A glutamate, set on a helix between a pair of glycines and a leucine, stands out in this site on a DUF6950 family protein from an unclassified Pseudovibrio. The binder is a nanobody (VHH), and numbering runs sequentially along each chain, not by an antibody scheme. All structures and effects on binding here are a prediction model's plausible guesses, and none has been measured.

Target: MEDKLGKFLSTQVSVEFEWGQSDCLQFLGLWDRFSTGRERTQYLAGICSTEQEALDYLASAGGELALLTKLFGAKHNGEAQRGDIGLIPTPKGLLGGIYTGRLWVSRFPGRGLSYVKTKADHIWRL

Starting nanobody: QVQLQESGGGLVQPGGSLRLSCAASGSISSNNLMGWYRQTPGNQRELVATISTGGITRYADSLKGRFTISRENAENTVYLQMNSLKPEDTAIYYCKYLSLGFGFSSDPYWGQGTQVTVSS

Structure prediction before any mutation:
Amino acid sequence: MEDKLGKFLSTQVSVEFEWGQSDCLQFLGLWDRFSTGRERTQYLAGICSTEQEALDYLASAGGELALLTKLFGAKHNGEAQRGDIGLIPTPKGLLGGIYTGRLWVSRFPGRGLSYVKTKADHIWRL
Amino acid sequence: QVQLQESGGGLVQPGGSLRLSCAASGSISSNNLMGWYRQTPGNQRELVATISTGGITRYADSLKGRFTISRENAENTVYLQMNSLKPEDTAIYYCKYLSLGFGFSSDPYWGQGTQVTVSS
């Protein structure tokens, strides 16, 4: 089977975090486009350039869960599977991530890709 | 854990006003969203108004101009000023709290609800 996620992640290793362009939401949207061909987050590119603007946008959308449900549809009710996206509780905030089959990968402020072993609060299957 | 204390409901005549308040306590995140939804029998909860710690507001379109949400961040308390009340505003009003942007649960907390009745 083709390993789309491994290929995708290799393209993201050197990408720096940047609000509105290469943030945690656009990271999910790039994976969505790469894996399904859909462009569900791209219309939001550049609407914010700071953390405060991102928090303000989240507030206007009703929170992270409401935003991701609007973008990606109904949640998956079951165990995570390689390539699923999810909302991941972290000490630095609730961030979107992609499941590798063992770890969740996300793009954090101040660093590139980060891998976390945790349970997602909510899961979507693309 | 977050606890919500609601107050300010009751019976009022059409055209009257009420002011709801909701105070959050416990493990309060620095960035959060608070406000109200309301529910009538046989219907789902619907948005009334929310306000973030940053001052970003959302209102149901049908309520614009009549209801105003505000908050006092130092006390984690939000207020809903309801003016020009109509019988169709009769409902149970539920306070909502939701953390934004930190590693807390993304699920909201709900108050127990307060009855607002608009009737002669």

At the start, binder Asn31, Leu33, Ile56, Arg58 and Leu100 lie along the target from Leu55 to Gly62, while CDR3 also reaches target Glu64, Gly93, Leu94, Asp121 and His122. Each trial mutates the baseline, the best nanobody so far.

## Trial 1: Phe102Trp/Ser106His

Under the Phe102Trp/Ser106His variant, interaction with the target is predicted to be favoured, and both mutations enter the baseline. Binder Phe102 rested on target Gly93, whereas the larger tryptophan meets Trp19, Leu25, Ala54 and Leu58 and hydrogen-bonds to Asp23. Binder His106 gives up serine's contacts with target Leu94, Asp121 and His122 and only grazes the surface.

CDR3 also shifts, so that the backbone bond to target Leu94 passes from binder Gly101 to Ser105. The tryptophan is the likelier source of the gain, but neither mutation is tested alone.

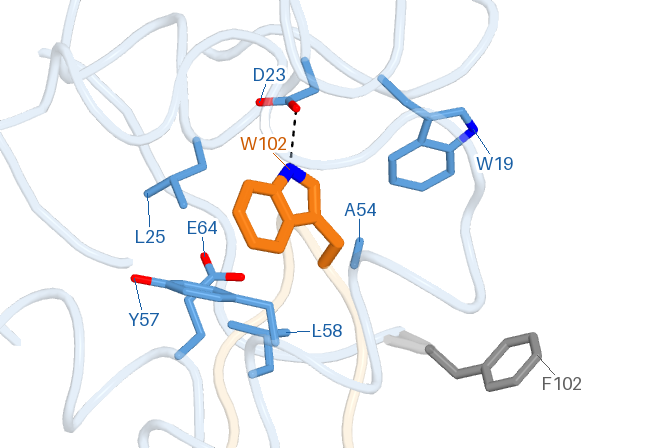
Phe102Trp, with the old binder laid onto the new pose, the old side chain gray, the new one orange, and target residues including Trp19, Asp23 and Leu58 blue. Here and below, any dashes link polar atoms that lie close in one sampled model; only those that persist from model to model count as bonds in the text.

## Trial 2: Gly103Asn

Gly103Asn in the binder is expected to weaken binding greatly. The glycine's backbone hydrogen-bonds to target Glu64, and the variant has no reliable placement. The loop may need glycine's flexibility here, or may lack room for a side chain.

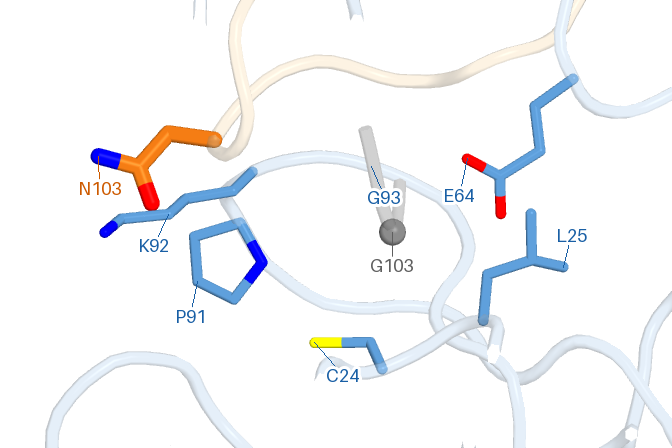
Gly103Asn overlaid on the baseline pose, near target Cys24, Leu25 and Glu64.

## Trial 3: Leu33Phe/Gly101Glu

Predicted affinity for Leu33Phe/Gly101Glu falls far below the baseline. Binder Leu33 sits against target Ala59 and Gly62, and binder Gly101 skims target Leu55, Leu58 and Glu64. The new contacts are uncertain. The ring could crowd the target, or the added carboxylate could repel Glu64.

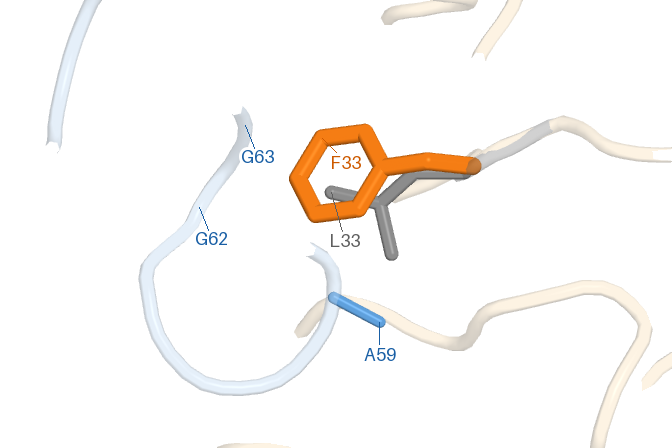
Leu33Phe overlaid on the baseline pose, near target Ala59, Gly62 and Gly63.

## Trial 4: Ser105Arg

Our calculations indicate that Ser105Arg strongly disfavours complex formation. Binder Ser105 fits against target Glu64, Leu65 and Leu87 while pairing its backbone with Leu94. Arginine yields no dependable pose. Despite the nearby acid, it is probably too long for a spot where the two backbones meet.

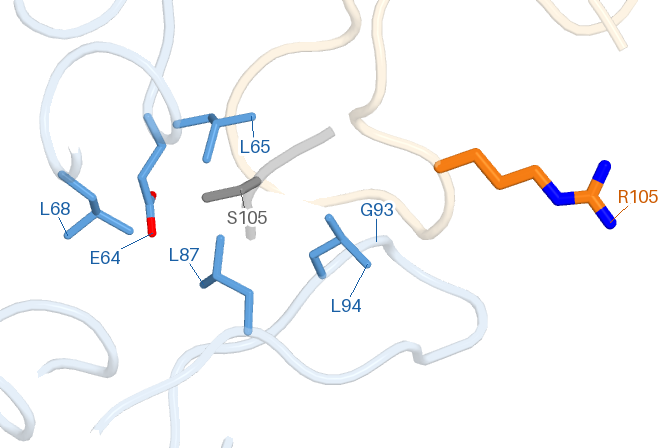
Ser105Arg overlaid on the baseline pose, among target Glu64, Leu65, Leu87 and Leu94.

## Trial 5: Ser105Ala

When Ser105Ala is modelled, the complex is stabilized, and the mutation joins the baseline. Alanine keeps the backbone bond to target Leu94 and the packing against Glu64 and Leu87, though Leu65 drops out. With no contact added here, the gain plausibly comes from removing a hydroxyl that is costly to bury among leucines.

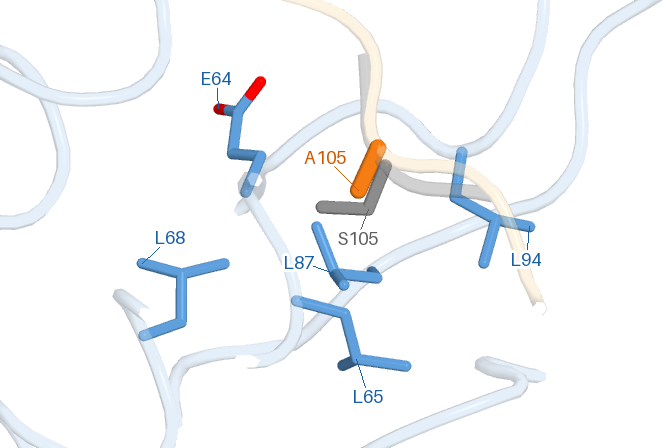
Ser105Ala among target Glu64, Leu65, Leu87 and Leu94.

## Trial 6: Gly103Thr/Ala105Asp

Under Gly103Thr/Ala105Asp, interaction is predicted to be heavily disfavoured. Both binder positions bond to the target through their backbones, 103 to Glu64 and 105 to Leu94, and the variant cannot be placed with confidence. Branched threonine may distort the loop, and aspartate would bring a negative charge up to target Glu64. Either could suffice.

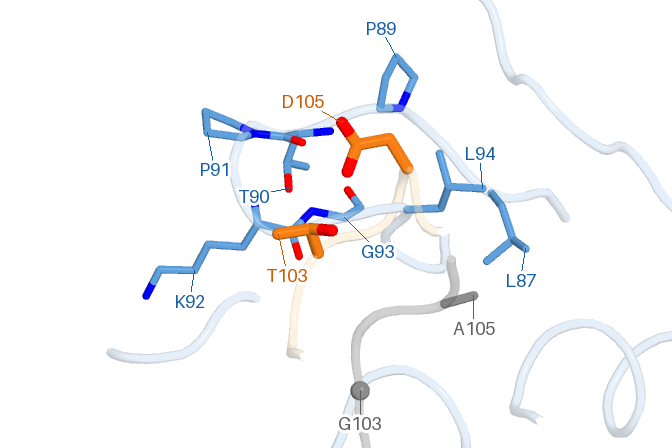
Gly103Thr/Ala105Asp overlaid on the baseline pose, near target Leu87 and Pro89 through Leu94.

## Trial 7: Arg58Leu

Arg58Leu in the binder leaves predicted binding about as it is, so the baseline keeps arginine. This CDR2 residue loses its hydrogen bond to the backbone of target Ser60, and leucine merely brushes Ala59, Ser60 and Gly62. Elsewhere, binder Trp102 gains contact with target Cys48. The lost bond appears to be worth little, or else is compensated.

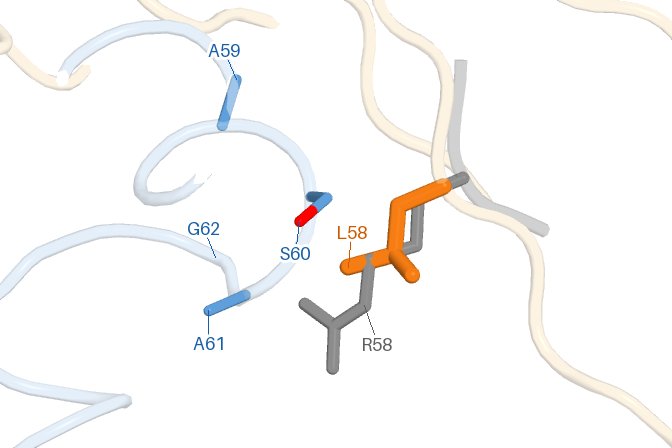
Arg58Leu beside target Ala59, Ser60, Ala61 and Gly62.

## Trial 8: Gly101Asp/Phe104Pro

Computed affinity for Gly101Asp/Phe104Pro shows a steep decline from the baseline. Binder Phe104 lies against target Thr90, Lys92, Gly93, Leu95, Phe108 and Pro109, and its backbone bonds to Glu64. No convincing complex emerges for the variant. Proline removes both the aromatic ring and the backbone NH, while aspartate at 101 may repel target Glu64.

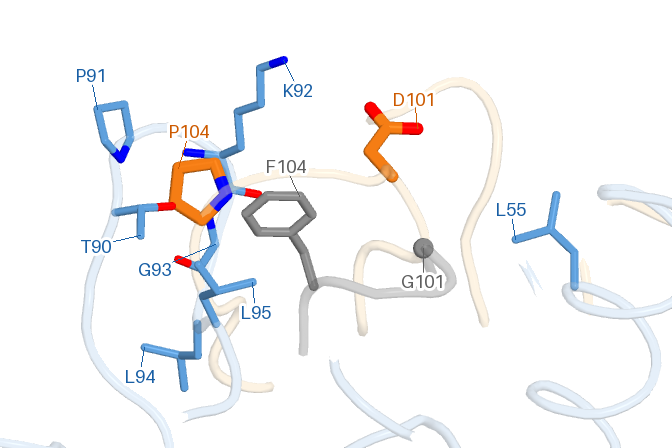
Gly101Asp/Phe104Pro overlaid on the baseline pose, near target Leu55 and Thr90 through Leu95.

## Trial 9: Phe104Ser/Ala105Ser

Our calculations indicate that Phe104Ser/Ala105Ser sharply disfavours complex formation, leaving the pose unresolved. Serine at binder 104 is too small to cover the patch around target Leu95 and Pro109. Serine at 105, beside target Leu87, was accommodated earlier, so the lost ring is the stronger suspect.

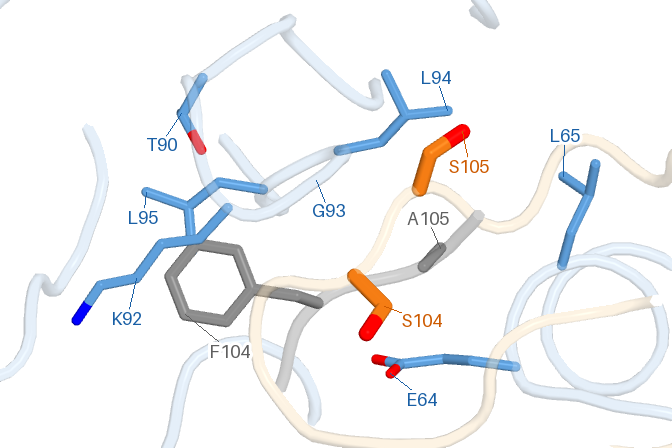
Phe104Ser/Ala105Ser overlaid on the baseline pose, near target Glu64, Lys92, Leu94 and Leu95.

## Trial 10: Lys96Asn

When Lys96Asn is modelled, the complex is destabilized. Binder Lys96, at the base of CDR3, only just reaches target Gly62, and asparagine makes no lasting contact. Binder Arg58 picks up target Ala61, while binder Phe104 loses target Phe108. These small changes do not clearly explain the decline, though the lysine may help position the loop.

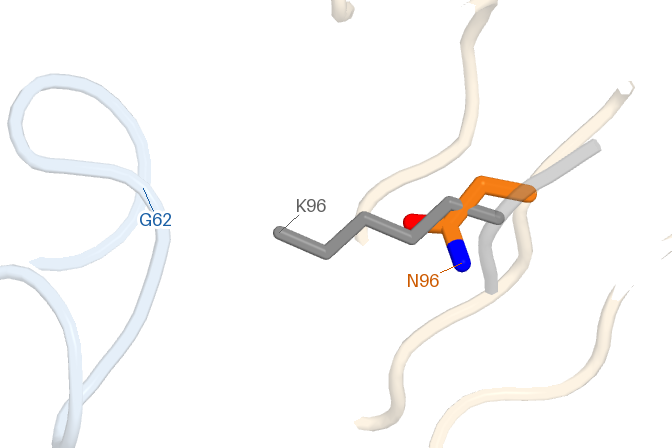
Lys96Asn near target Gly62.

## Trial 11: Trp102Leu/Ala105Trp

Under Trp102Leu/Ala105Trp, interaction is expected to be much less favourable, and no trustworthy pose results. Leucine at binder 102 cannot reproduce the indole's broad packing around target Trp19 or offer a side-chain hydrogen bond to Asp23. Tryptophan at 105 probably overfills the space by target Leu87, as arginine seemed to.

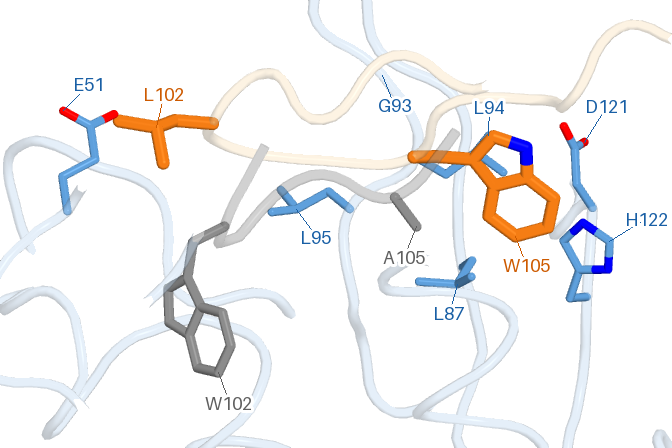
Trp102Leu/Ala105Trp overlaid on the baseline pose, near target Glu51, Leu87, Leu94 and His122.

## Trial 12: Trp102Phe/Phe104Met

Trp102Phe/Phe104Met in the binder severely weakens predicted binding. The baseline's rings occupy separate target patches, around Trp19 and Pro109, and the variant's contacts cannot be assigned. Both replacements are hydrophobic, which suggests that size, shape or the indole NH also matters at one or both positions.

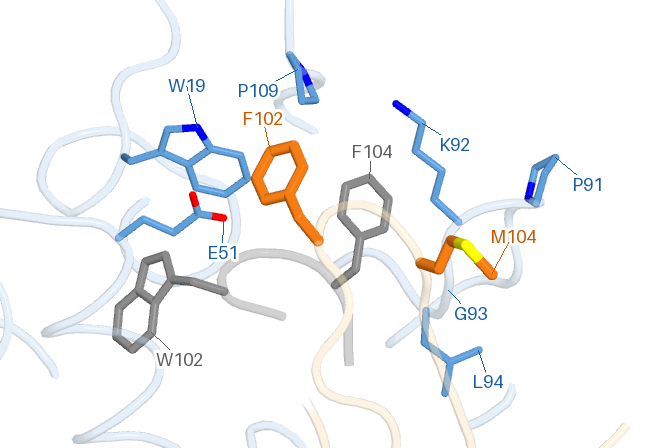
Trp102Phe/Phe104Met overlaid on the baseline pose, near target Trp19, Glu51, Lys92 and Pro109.

## Trial 13: Asp107Phe

Modelled affinity for Asp107Phe drops far beneath the baseline. Binder Asp107 hydrogen-bonds to target His122 while lying near the like-charged Asp121. Phenylalanine removes that repulsion, yet gives no settled pose. The hydrogen bond may outweigh the charge penalty, or the ring may not fit.

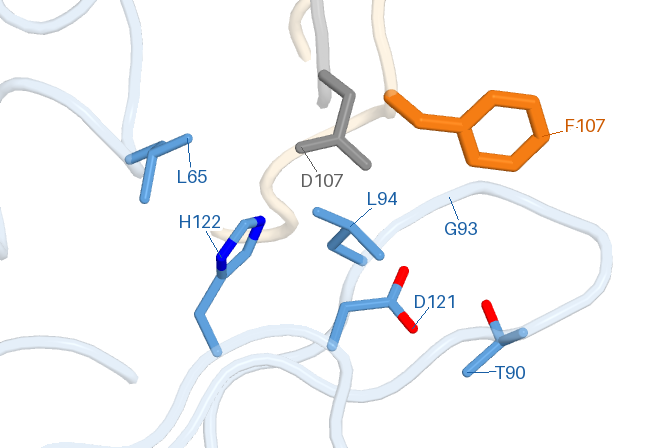
Asp107Phe near target Leu94, Asp121 and His122.

## Trial 14: Leu100Val/Phe104Leu

Our calculations indicate that Leu100Val/Phe104Leu greatly disfavours complex formation, and they give no reliable geometry. The shorter valine may fall short of target Ala59, on which binder Leu100 rests. Leucine at 104 lacks the flat face that phenylalanine presents to target Gly93 and its neighbours. The two effects cannot be separated.

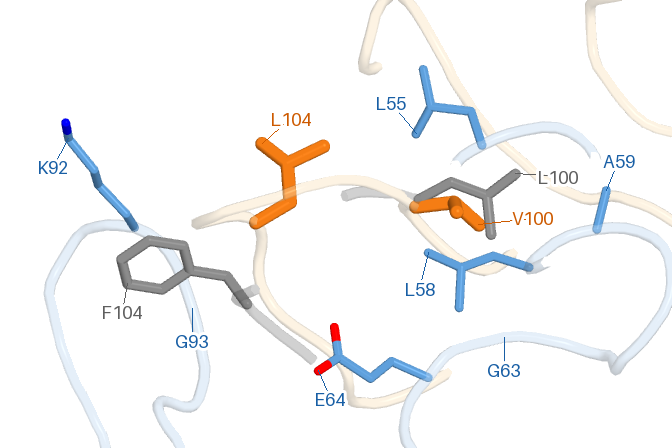
Leu100Val/Phe104Leu overlaid on the baseline pose, near target Ala59, Glu64, Lys92 and Gly93.

## Trial 15: Gly101Gln/Phe104Tyr

When Gly101Gln/Phe104Tyr is modelled, the complex is stabilized, and both mutations enter the baseline. Binder Gln101 keeps glycine's glancing contacts with target Leu55, Leu58 and Glu64 and adds one with Lys92. Binder Tyr104 stays against target Lys92, Gly93, Leu95 and Pro109, but loses Thr90, Phe108 and the backbone bond to Glu64.

The contacts do not account for the gain, and neither mutation can be credited alone. Keeping a ring at 104 and avoiding an acid at 101 may explain why this pair is tolerated.

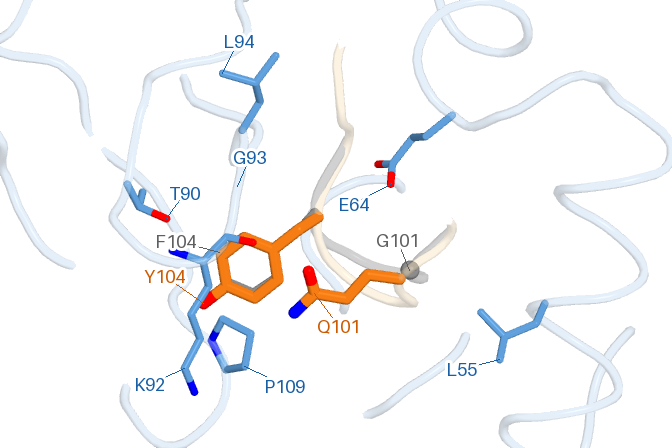
Gly101Gln/Phe104Tyr near target Leu55, Glu64, Lys92 and Pro109.

## Trial 16: Ser52Arg/Asp107Asn

Under Ser52Arg/Asp107Asn, interaction is predicted to be strongly disfavoured, with the binder's position left in doubt. Binder Ser52 in CDR2 lightly touches target Ala59, where arginine could be too bulky. Asparagine at 107 should ease repulsion from target Asp121 but may be a poorer partner for His122. Either mutation could be responsible.

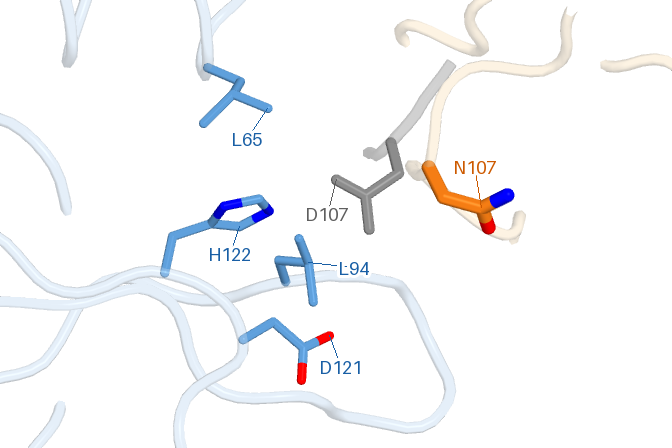
Asp107Asn overlaid on the baseline pose, near target Leu65, Leu94, Asp121 and His122.

## The resulting design

The best design comes from trial 15 and carries Gly101Gln/Phe102Trp/Phe104Tyr/Ser105Ala/Ser106His, all in CDR3. It is predicted to bind far better than the start, and its interface is modelled with confidence.

Final nanobody: QVQLQESGGGLVQPGGSLRLSCAASGSISSNNLMGWYRQTPGNQRELVATISTGGITRYADSLKGRFTISRENAENTVYLQMNSLKPEDTAIYYCKYLSLQWGYAHDPYWGQGTQVTVSS

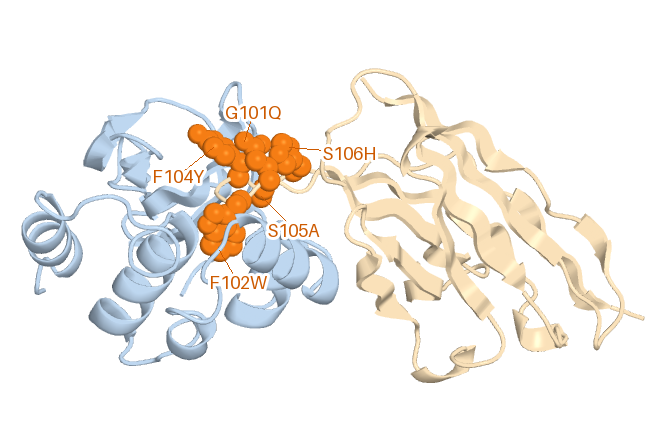
The whole final complex, with the target pale blue, the binder pale orange and the side chains that differ from the start as orange spheres.

## What the target wants

The predictions favour a CDR3 with two aromatic rings and a close backbone pairing. In the final model, binder Trp102 lies against target Trp19, Glu51 and Ala54, without its earlier bond to Asp23. Binder Tyr104 covers target Lys92, Gly93, Leu95 and Pro109, a patch that also accepts phenylalanine. Binder 105 pairs its backbone with target Leu94 and does best small and nonpolar, with alanine there providing the only gain traced to a single mutation.

Around this core, the predictions favour keeping binder Gly103, Lys96 and Asp107, the partner of target His122. Binder Asn31, Leu33, Ile56 and Leu100 supply mostly aliphatic packing along the target helix around Ala59. Binder 58 accepts arginine or leucine, and 101 accepts a neutral glutamine.

The clearest things to avoid in the binder are arginine at 105, asparagine at 103 or 96, and phenylalanine at 107. Acids at 101 or 105, smaller residues at 102 and nonaromatic residues at 104 also look unfavourable, though that evidence comes only from paired mutations.